# Designing a minibinder against a Ras association domain-containing protein

The target was a Ras association domain-containing protein from Obtectomera, and the sequence used may represent just one of its domains. The surface covered by the binder ran from strands bearing isoleucine, histidine, valine and proline, across a polar loop, to a helix carrying aspartates and a cysteine. The binder was a 63-residue minibinder that laid two helices over this surface.

Target sequence: MIVRVWCESGAGWAPTHVPVTPHTSCRDVLDCCREPGDEPCLLFSVHPTHGVHVLRDTELPLEVASALGPEVQFVLKYIDGEYK

Starting binder sequence: SRQEKIDKIKMLANMIKLNTKQIKLIIRKNRPLTKRAIEDIESQLRMMAEFTRQIEELLRELQ

Folding the sequences together gives this model.
């Protein structure tokens, strides 16, 4: 299965498509997306009615997507970078 | 369009790269490899095979 994660770069926001299983954690997604030497980052869920939530390392992206439905967006932000 | 196919090939290639990173993470985090970890690795490999097949098809369409 595939989880789309919006990643901020110097050129703006770009989607990264992450292949996952039902056991892939949010920590696994973060580790998969970041490069060696990158600043610490957080994974967020963004939903038009449920709002923005910081996902804990142990949460499972496929369970979050199932619970929130197709309008959820996953966003990766570097802590040391821009707030947003 | 031709550019849409090229863009999709790039996306598929990047997903294959992430498949490999996921496999390495599973092995590192599961010492020893559990039955579940082996199943997760196999799922990643099946996805890689499908992405490779799609790249090959797109390349044929570009010729």
């Amino acid at each position: 299965m595939i989880v789309r994660v919006w990643c901020e770069s110097g050129a703006g926001w770009a989607p990264t498509h992450v292949p996952v299983t039902p056991h892939t954690s949010c920590r696994d997604v973060l580790d998969c997306c970041r490069e060696p030497g990158d600043e610490p980052c957080l994974l967020f869920s963004v939903h038009p009615t449920h709002g923005v939530h910081v996902l804990r390392d142990t949460e499972l992206p496929l369970e979050v997507a199932s619970a929130l439905g197709p309008e959820v967006q996953f966003v990766l932000k570097y802590i040391d970078g821009e707030y947003k | 369009s031709r550019q849409e196919k090229i863009d999709k090939i790039k996306m598929l290639a990047n997903m294959i790269k992430l498949n490999t990173k996921q496999i390495k993470l599973i092995i590192r985090k599961n010492r020893p490899l559990t039955k579940r970890a082996i199943e997760d690795i196999e799922s990643q490999l099946r996805m890689m095979a499908e992405f490779t097949r799609q790249i090959e098809e797109l390349l044929r369409e570009l010729q």

All structures and effects on binding described here were computed, and none was measured in an experiment. Each trial altered the current lead, meaning the best design up to that point, and was judged against it.

Trial 1. Asn19Ser and Leu25Arg were made together in the binder's first helix, where Asn19 had rested on target Pro19 and Leu25 on target Asp31 and Cys32. The pair was predicted to boost binding, and the variant became the current lead. Arg25 lay against target Asp28 and Asp31 and formed salt bridges with both, while Ser19 only grazed Pro19. Some contacts elsewhere disappeared, including a salt bridge from binder Lys17 to target Glu35. A positive side chain plausibly suited the acidic helix better than leucine had, but neither change was tested alone, so the credit belonged to the pair.

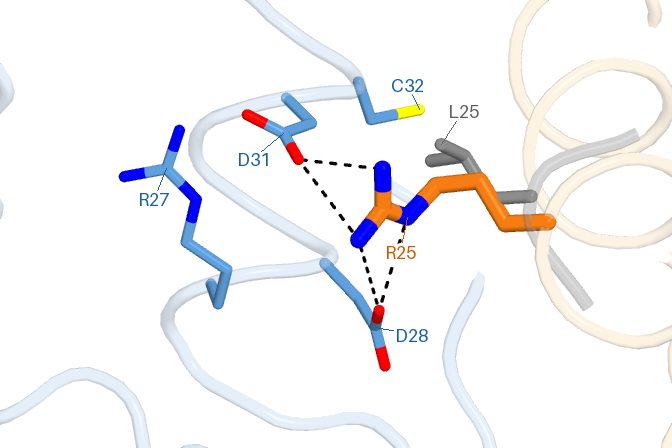
Binder change Leu25Arg is shown with target Arg27, Asp28, Asp31 and Cys32, with the old side chain in gray, the new one in orange and the target's residues in blue. Only one of the repeated predictions is pictured each time, with dashes for its possible hydrogen bonds; some don't hold up in repeat predictions, and the text doesn't count them.

Trial 2. Ser43Asp placed a negative charge on the binder's second helix, where serine had only brushed target Thr21. Predicted binding was essentially unchanged, and the current lead was kept. Aspartate made the same glancing contact, which suggested that this position lay too far toward the edge of the interface for the charge to matter.

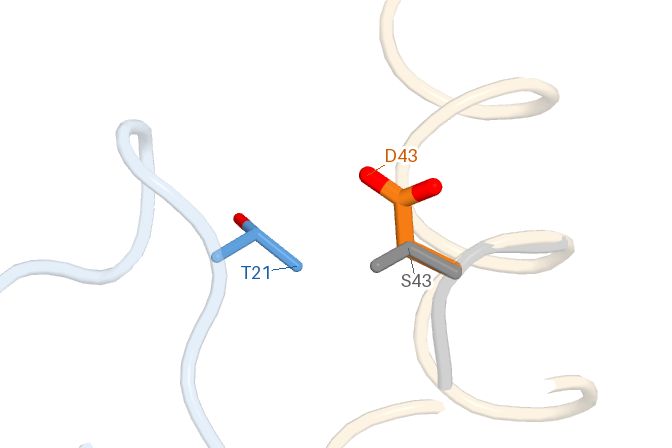
Binder change Ser43Asp is shown beside target Thr21.

Trial 3. Asp40Arg reversed the charge of a second-helix residue that had nestled against Thr21 and His23 in the target's loop and hydrogen-bonded to both. The variant was a far poorer predicted binder and was dropped. It could not be placed reliably on the target, so its contacts were unknown. A likely explanation was that the short carboxylate accepted hydrogen bonds from the loop in a way that a long, positive donor could not reproduce.

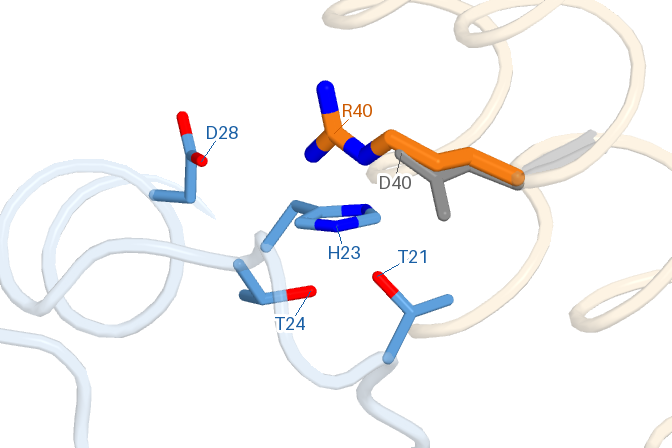
Binder change Asp40Arg is laid onto the earlier design's pose, near target Thr21, His23, Thr24 and Asp28.

Trial 4. Lys29Asn replaced a first-helix lysine that had formed a salt bridge with target Asp28. The change was predicted to leave binding about the same and was not adopted. Asparagine made no lasting contact with the target. The bridge therefore seemed dispensable, perhaps because binder Arg25 already paired with the same aspartate.

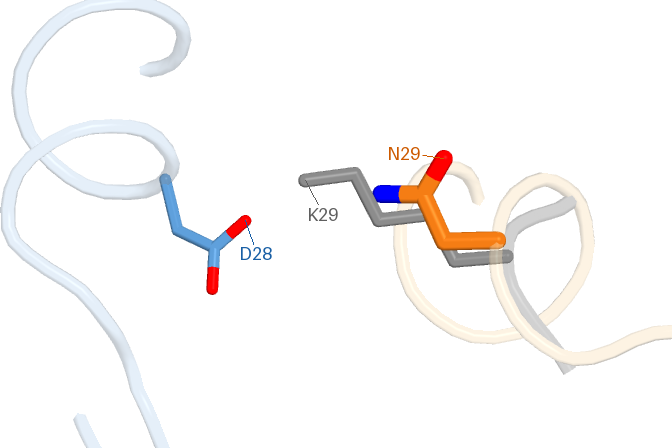
Binder change Lys29Asn is shown with target Asp28.

Trial 5. Ser19Glu put a longer, acidic side chain where the binder's serine had lightly touched target Pro19. This was predicted to diminish binding sharply, and serine stayed. No dependable arrangement of the complex emerged. Glutamate may have been too large for the space beside the target's strand, or its charge too costly to bury there. Even a residue with little contact could evidently be hard to replace.

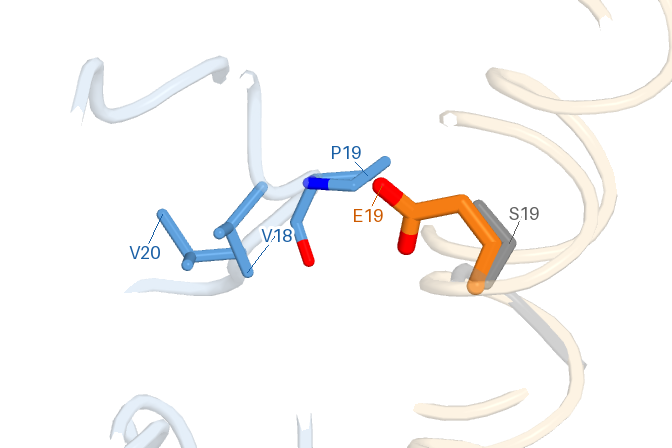
Binder change Ser19Glu is superimposed on the earlier design's pose, beside target Val18, Pro19 and Val20.

Trial 6. Leu18Tyr and Lys21Arg were combined in the first helix. Binder Leu18 had touched target Val18 and Cys32, while Lys21 had leaned on Cys32 and hydrogen-bonded to its backbone. The result was a poorer predicted binder, and neither change was kept. Tyr18 still reached Cys32 but met target Thr16 in place of Val18. Arg21 preserved the lysine's contacts and added a salt bridge to target Glu35. Losing the nonpolar fit against Val18 may have outweighed that bridge, although the two effects could not be separated.

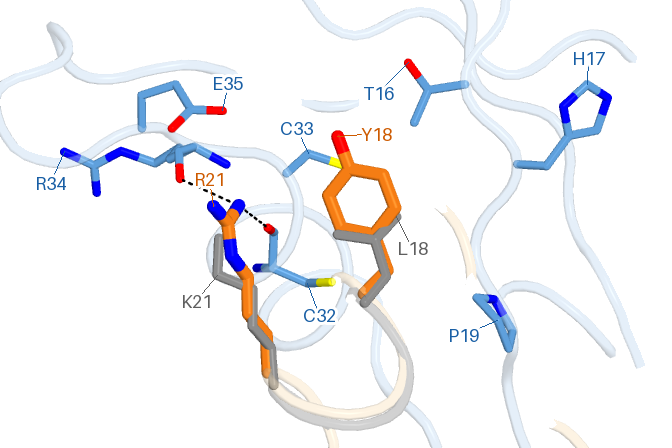
Binder changes Leu18Tyr and Lys21Arg are shown with target residues including Thr16, His17, Cys32 and Glu35.

Trial 7. Arg25Pro was paired with Asp40Glu. Binder Arg25 had bridged to target Asp28 and Asp31, and Asp40 had hydrogen-bonded to target Thr21 and His23. Together the changes were predicted to diminish binding greatly, so the current lead stood. The variant's position on the target was too uncertain to reveal contacts. Proline removed a positive charge and could have distorted the first helix, while glutamate kept its negative charge but may have carried it too far out for the loop. Either could have caused the loss.

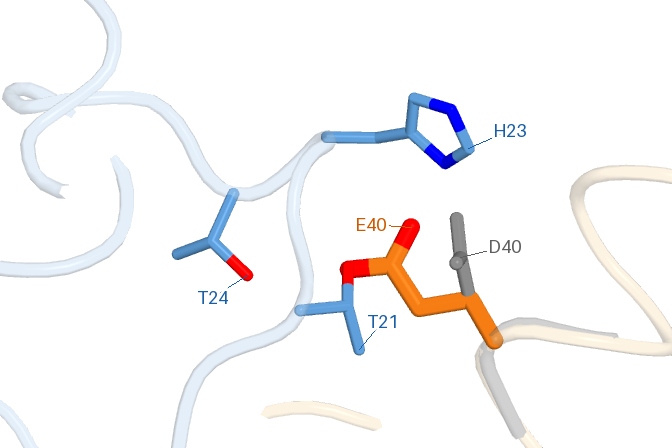
Binder change Asp40Glu is laid onto the earlier design's pose, with target Thr21, His23 and Thr24.

Trial 8. Gln44Arg and Phe51Tyr both altered the second helix. Binder Gln44 had touched target Pro19 and hydrogen-bonded to its backbone, and Phe51 had covered target Ile2 and Pro19. This design was a much poorer predicted binder and was set aside. Arg44 kept the backbone bond, pressed on target Thr21 and hydrogen-bonded to Thr24, whereas Tyr51 retained only Pro19. Binder Asp40 also lost its hold on His23 and its close fit against Thr21. Disturbance at the loop and the loss of Ile2 could both have contributed.

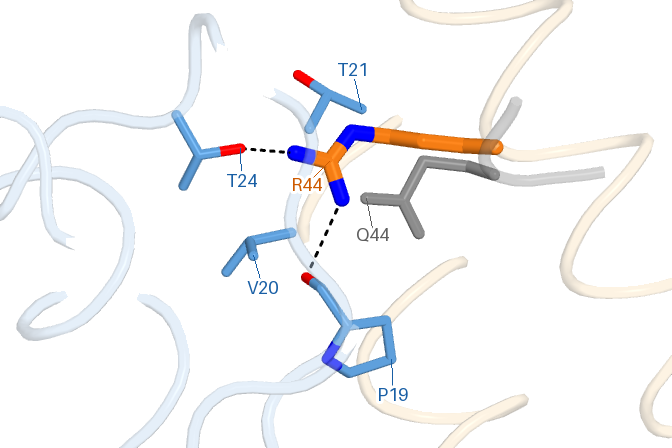
Binder change Gln44Arg is shown with target Pro19, Val20, Thr21 and Thr24.

Trial 9. Ser19Glu and Ser43Ala replaced binder serines that had skimmed target Pro19 and Thr21, respectively. The combination was predicted to diminish binding severely and was discarded. The complex could not be modelled with confidence. Since Ser19Glu alone had behaved similarly in trial 5, glutamate was probably sufficient to explain the result, and little could be learned about the alanine.

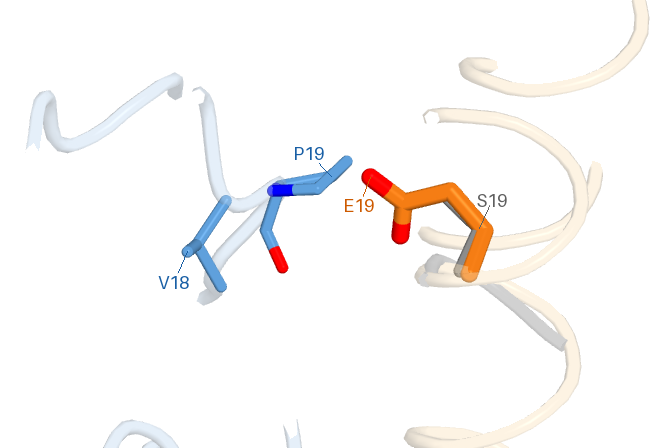
Binder change Ser19Glu is overlaid on the earlier design's pose, next to target Val18 and Pro19.

Trial 10. Met15Ser shortened a first-helix side chain that had stretched across target Ile2 and His17. The variant was a poorer predicted binder, so methionine remained. Serine formed a hydrogen bond to the backbone of His17, and binder Gln22 gained one to the backbone of target Pro19. These polar links apparently did not repay the loss of methionine's nonpolar contact with the strands.

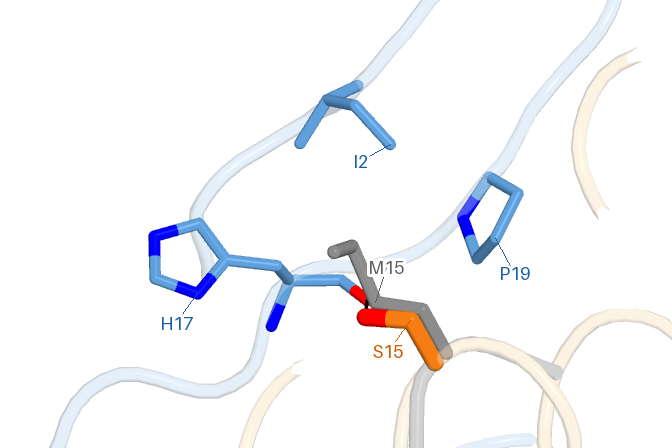
Binder change Met15Ser is shown with target Ile2, His17 and Pro19.

Trial 11. Arg25Lys and Asp40Leu altered the binder's partner for target Asp28 and Asp31 and its partner for target Thr21 and His23, respectively. The pair gave a far poorer predicted binder and was not carried forward. No trustworthy placement on the target was found. Lysine preserved the positive charge, whereas leucine's side chain could form no hydrogen bonds with the loop. That made Asp40Leu the likelier cause, though this trial did not isolate it.

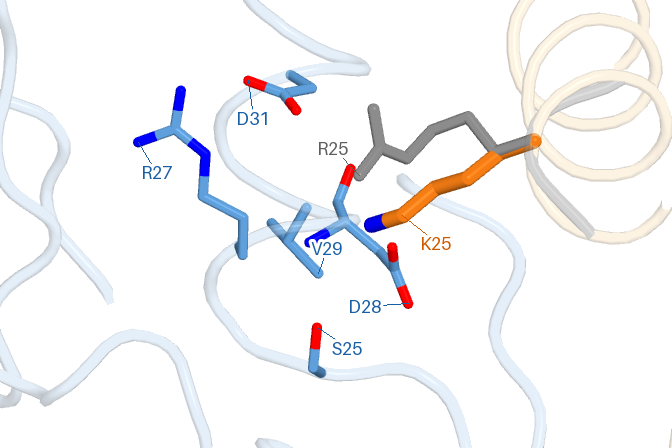
Binder change Arg25Lys is laid onto the earlier design's pose, near target residues including Arg27, Asp28 and Asp31.

Trial 12. Arg36Gln and Phe51Val were made in the second helix, where Arg36 had rested against target His23 and Phe51 against target Ile2 and Pro19. They were predicted to diminish binding strongly, and the current lead was retained. Gln36 stayed on His23 and added a hydrogen bond to it, but Val51 had no consistent contact with the target. Gains elsewhere, including a salt bridge from binder Lys17 to target Glu35, did not compensate. Valine was probably too short to cover the nonpolar patch, although this trial alone could not assign the loss.

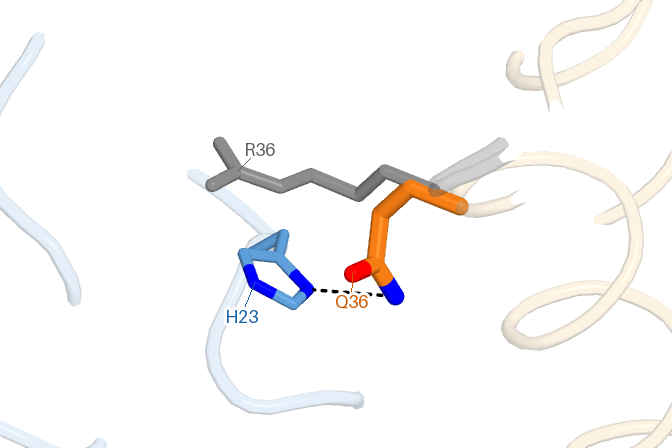
Binder change Arg36Gln is shown beside target His23.

Trial 13. Asp40Ile put a branched, nonpolar side chain in place of the binder aspartate that had hydrogen-bonded to target Thr21 and His23. It produced a much poorer predicted binder and was rejected. How the variant sat on the target remained unresolved. With arginine and isoleucine each unfavorable alone, and glutamate and leucine present in unfavorable pairs, the loop appeared to prefer a short hydrogen-bond acceptor.

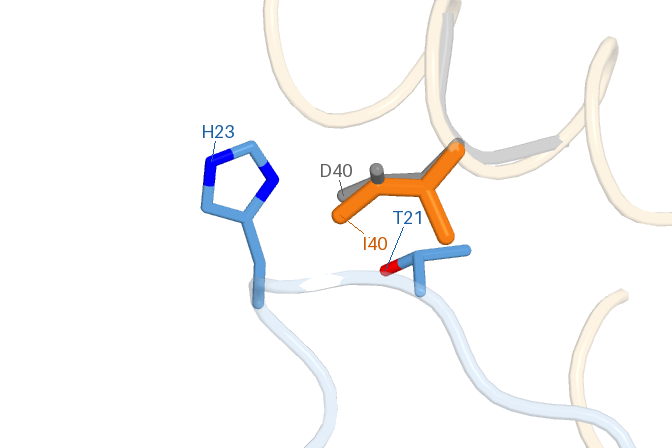
Binder change Asp40Ile is superimposed on the earlier design's pose, with target Thr21 and His23.

Trial 14. Gln22Phe introduced an aromatic ring into the first helix, where glutamine had touched only target Cys32. The change was predicted to boost binding, and this variant became the current lead. Phe22 settled among target Val18, Pro19, Thr24, Asp28, Val29 and Cys32. Its neighbors adjusted: binder Leu18 traded Cys32 for Pro19, and Arg25 picked up Cys32. The ring probably filled a largely nonpolar hollow between the target's strand and helix that glutamine had left mostly empty.

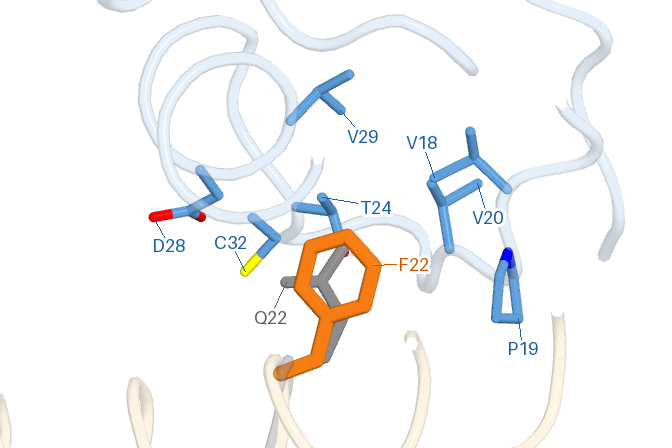
Binder change Gln22Phe is shown with target residues including Val18, Pro19, Thr24, Asp28, Val29 and Cys32.

Trial 15. Arg36Gln was made by itself, at the binder position that lay against target His23. The variant was a comparable predicted binder, and arginine was kept. Glutamine again held the contact and added a hydrogen bond, which perhaps only replaced bonds to water. This neutral result pointed to Phe51Val as the source of the loss in trial 12, although the current lead had changed in between.

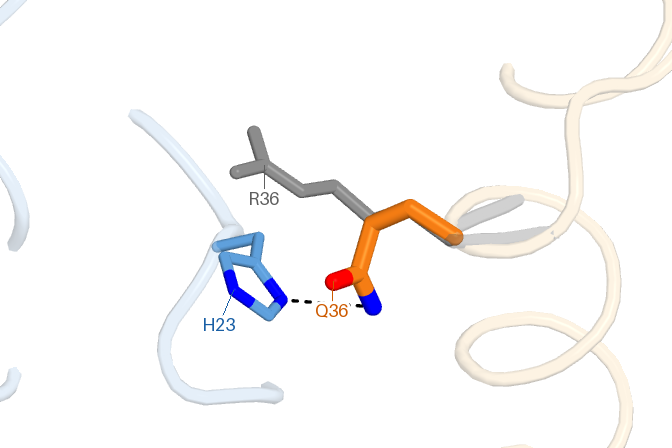
Binder change Arg36Gln is shown with target His23.

Trial 16. Arg25Tyr replaced the binder arginine that had lain along target Asp28, Asp31 and Cys32 and formed salt bridges with the aspartates. It was predicted to diminish binding greatly and was not retained. Tyrosine touched the same residues and hydrogen-bonded to both aspartates, but it offered no positive charge. Other contacts also slipped, including that of binder Phe22 with target Val29. The acidic patch seemed to reward an opposite charge well above neutral hydrogen bonds.

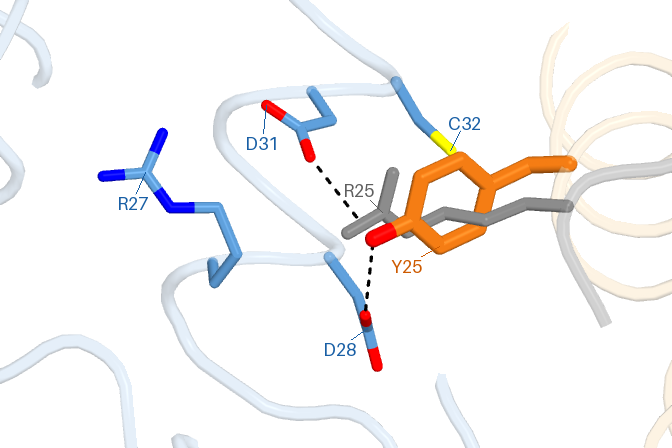
Binder change Arg25Tyr is shown with target Arg27, Asp28, Asp31 and Cys32.

Trial 17. Gln44Phe exchanged a second-helix glutamine, hydrogen-bonded to the backbone of target Pro19, for an aromatic residue. Predicted binding stayed about level, and the current lead remained. Phe44 gave up the bond but spread over target Pro19, Val20 and Thr21. Binder Met15 gained contact with Pro19 as Phe22 lost it, and binder Met47 parted from target Met1. The gains and losses may simply have cancelled.

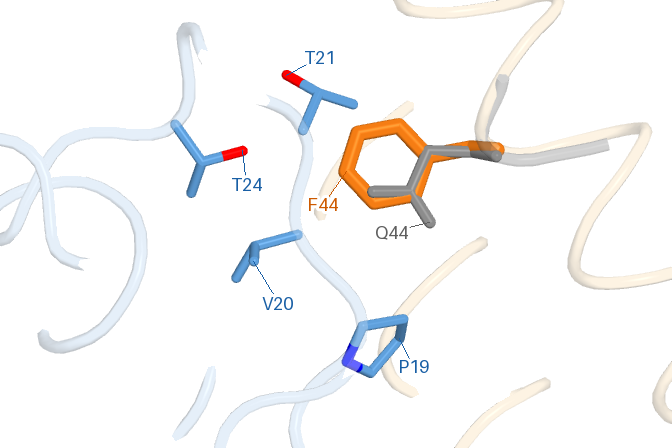
Binder change Gln44Phe is shown with target Pro19, Val20, Thr21 and Thr24.

Trial 18. Met11Gln put a polar side chain of similar length where the binder's methionine had leaned on target His17. The change was predicted to make little difference to binding and was not taken up. Glutamine stayed against His17 and also hydrogen-bonded to it. Histidine can partner both polar and nonpolar groups, which may explain why either residue served.

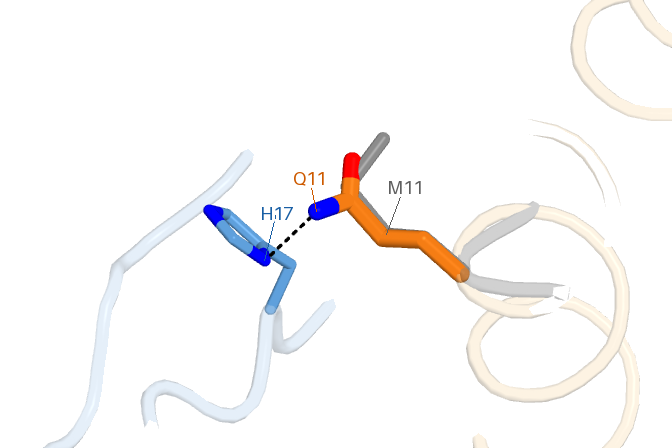
Binder change Met11Gln is shown beside target His17.

Trial 19. Phe51Tyr added a hydroxyl to the binder ring that had covered target Ile2 and Pro19. The variant was a poorer predicted binder, so phenylalanine stayed. As in trial 8, tyrosine kept Pro19 but lost Ile2, and here binder Met47 also lost target Met1. The polar hydroxyl probably fitted badly on this nonpolar patch. The larger drop in trial 8 suggested that Gln44Arg had carried a cost of its own, though that trial began from an earlier design.

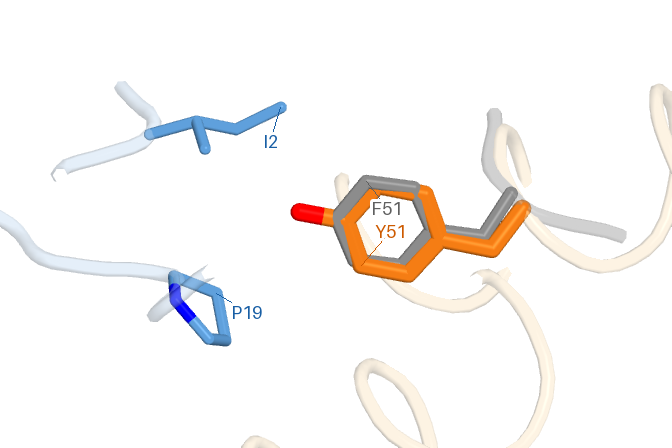
Binder change Phe51Tyr is shown with target Ile2 and Pro19.

The best design overall came from trial 14 and carried Asn19Ser, Gln22Phe and Leu25Arg. It was a far better predicted binder than the starting design, and its interface was modelled with confidence.

Final binder sequence: SRQEKIDKIKMLANMIKLSTKFIKRIIRKNRPLTKRAIEDIESQLRMMAEFTRQIEELLRELQ

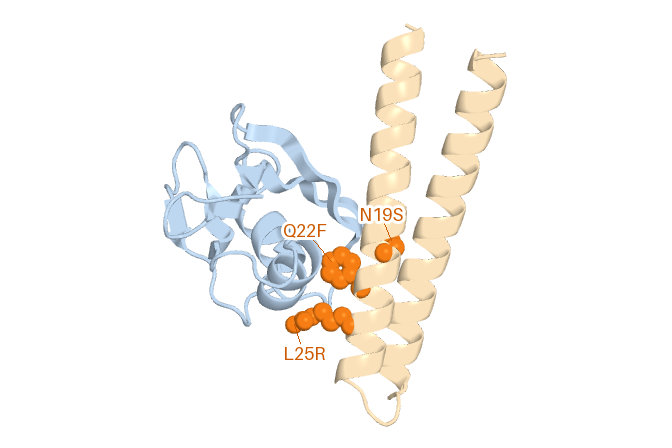
The whole final complex is shown with the target in pale blue, the binder in pale orange and the side chains that differ from the start as orange spheres.

Taken together, the predictions favored a binder that matched each part of this surface with its own chemistry. They favored phenylalanine at binder position 22, between the target's strand and helix, and arginine at 25, facing target Asp28 and Asp31. At position 40 they favored aspartate, hydrogen-bonded to target Thr21 and His23, and every variant lacking it was a far poorer predicted binder. Over the target's strands they favored sizeable nonpolar side chains, namely binder Met15 and Phe51 and, less certainly, Leu18. A small, neutral serine was compatible with position 19.

The predictions argued against glutamate at binder position 19, tyrosine at 25, serine at 15, and a hydroxyl-bearing ring or, probably, a short side chain at 51. Positions 11, 29, 36, 43 and 44 each tolerated the replacement tried alone there, although arginine at 44 remained suspect. Added hydrogen bonds did not in themselves improve predicted binding, and they were a poor exchange for nonpolar cover of the strands or for the salt bridges of binder Arg25.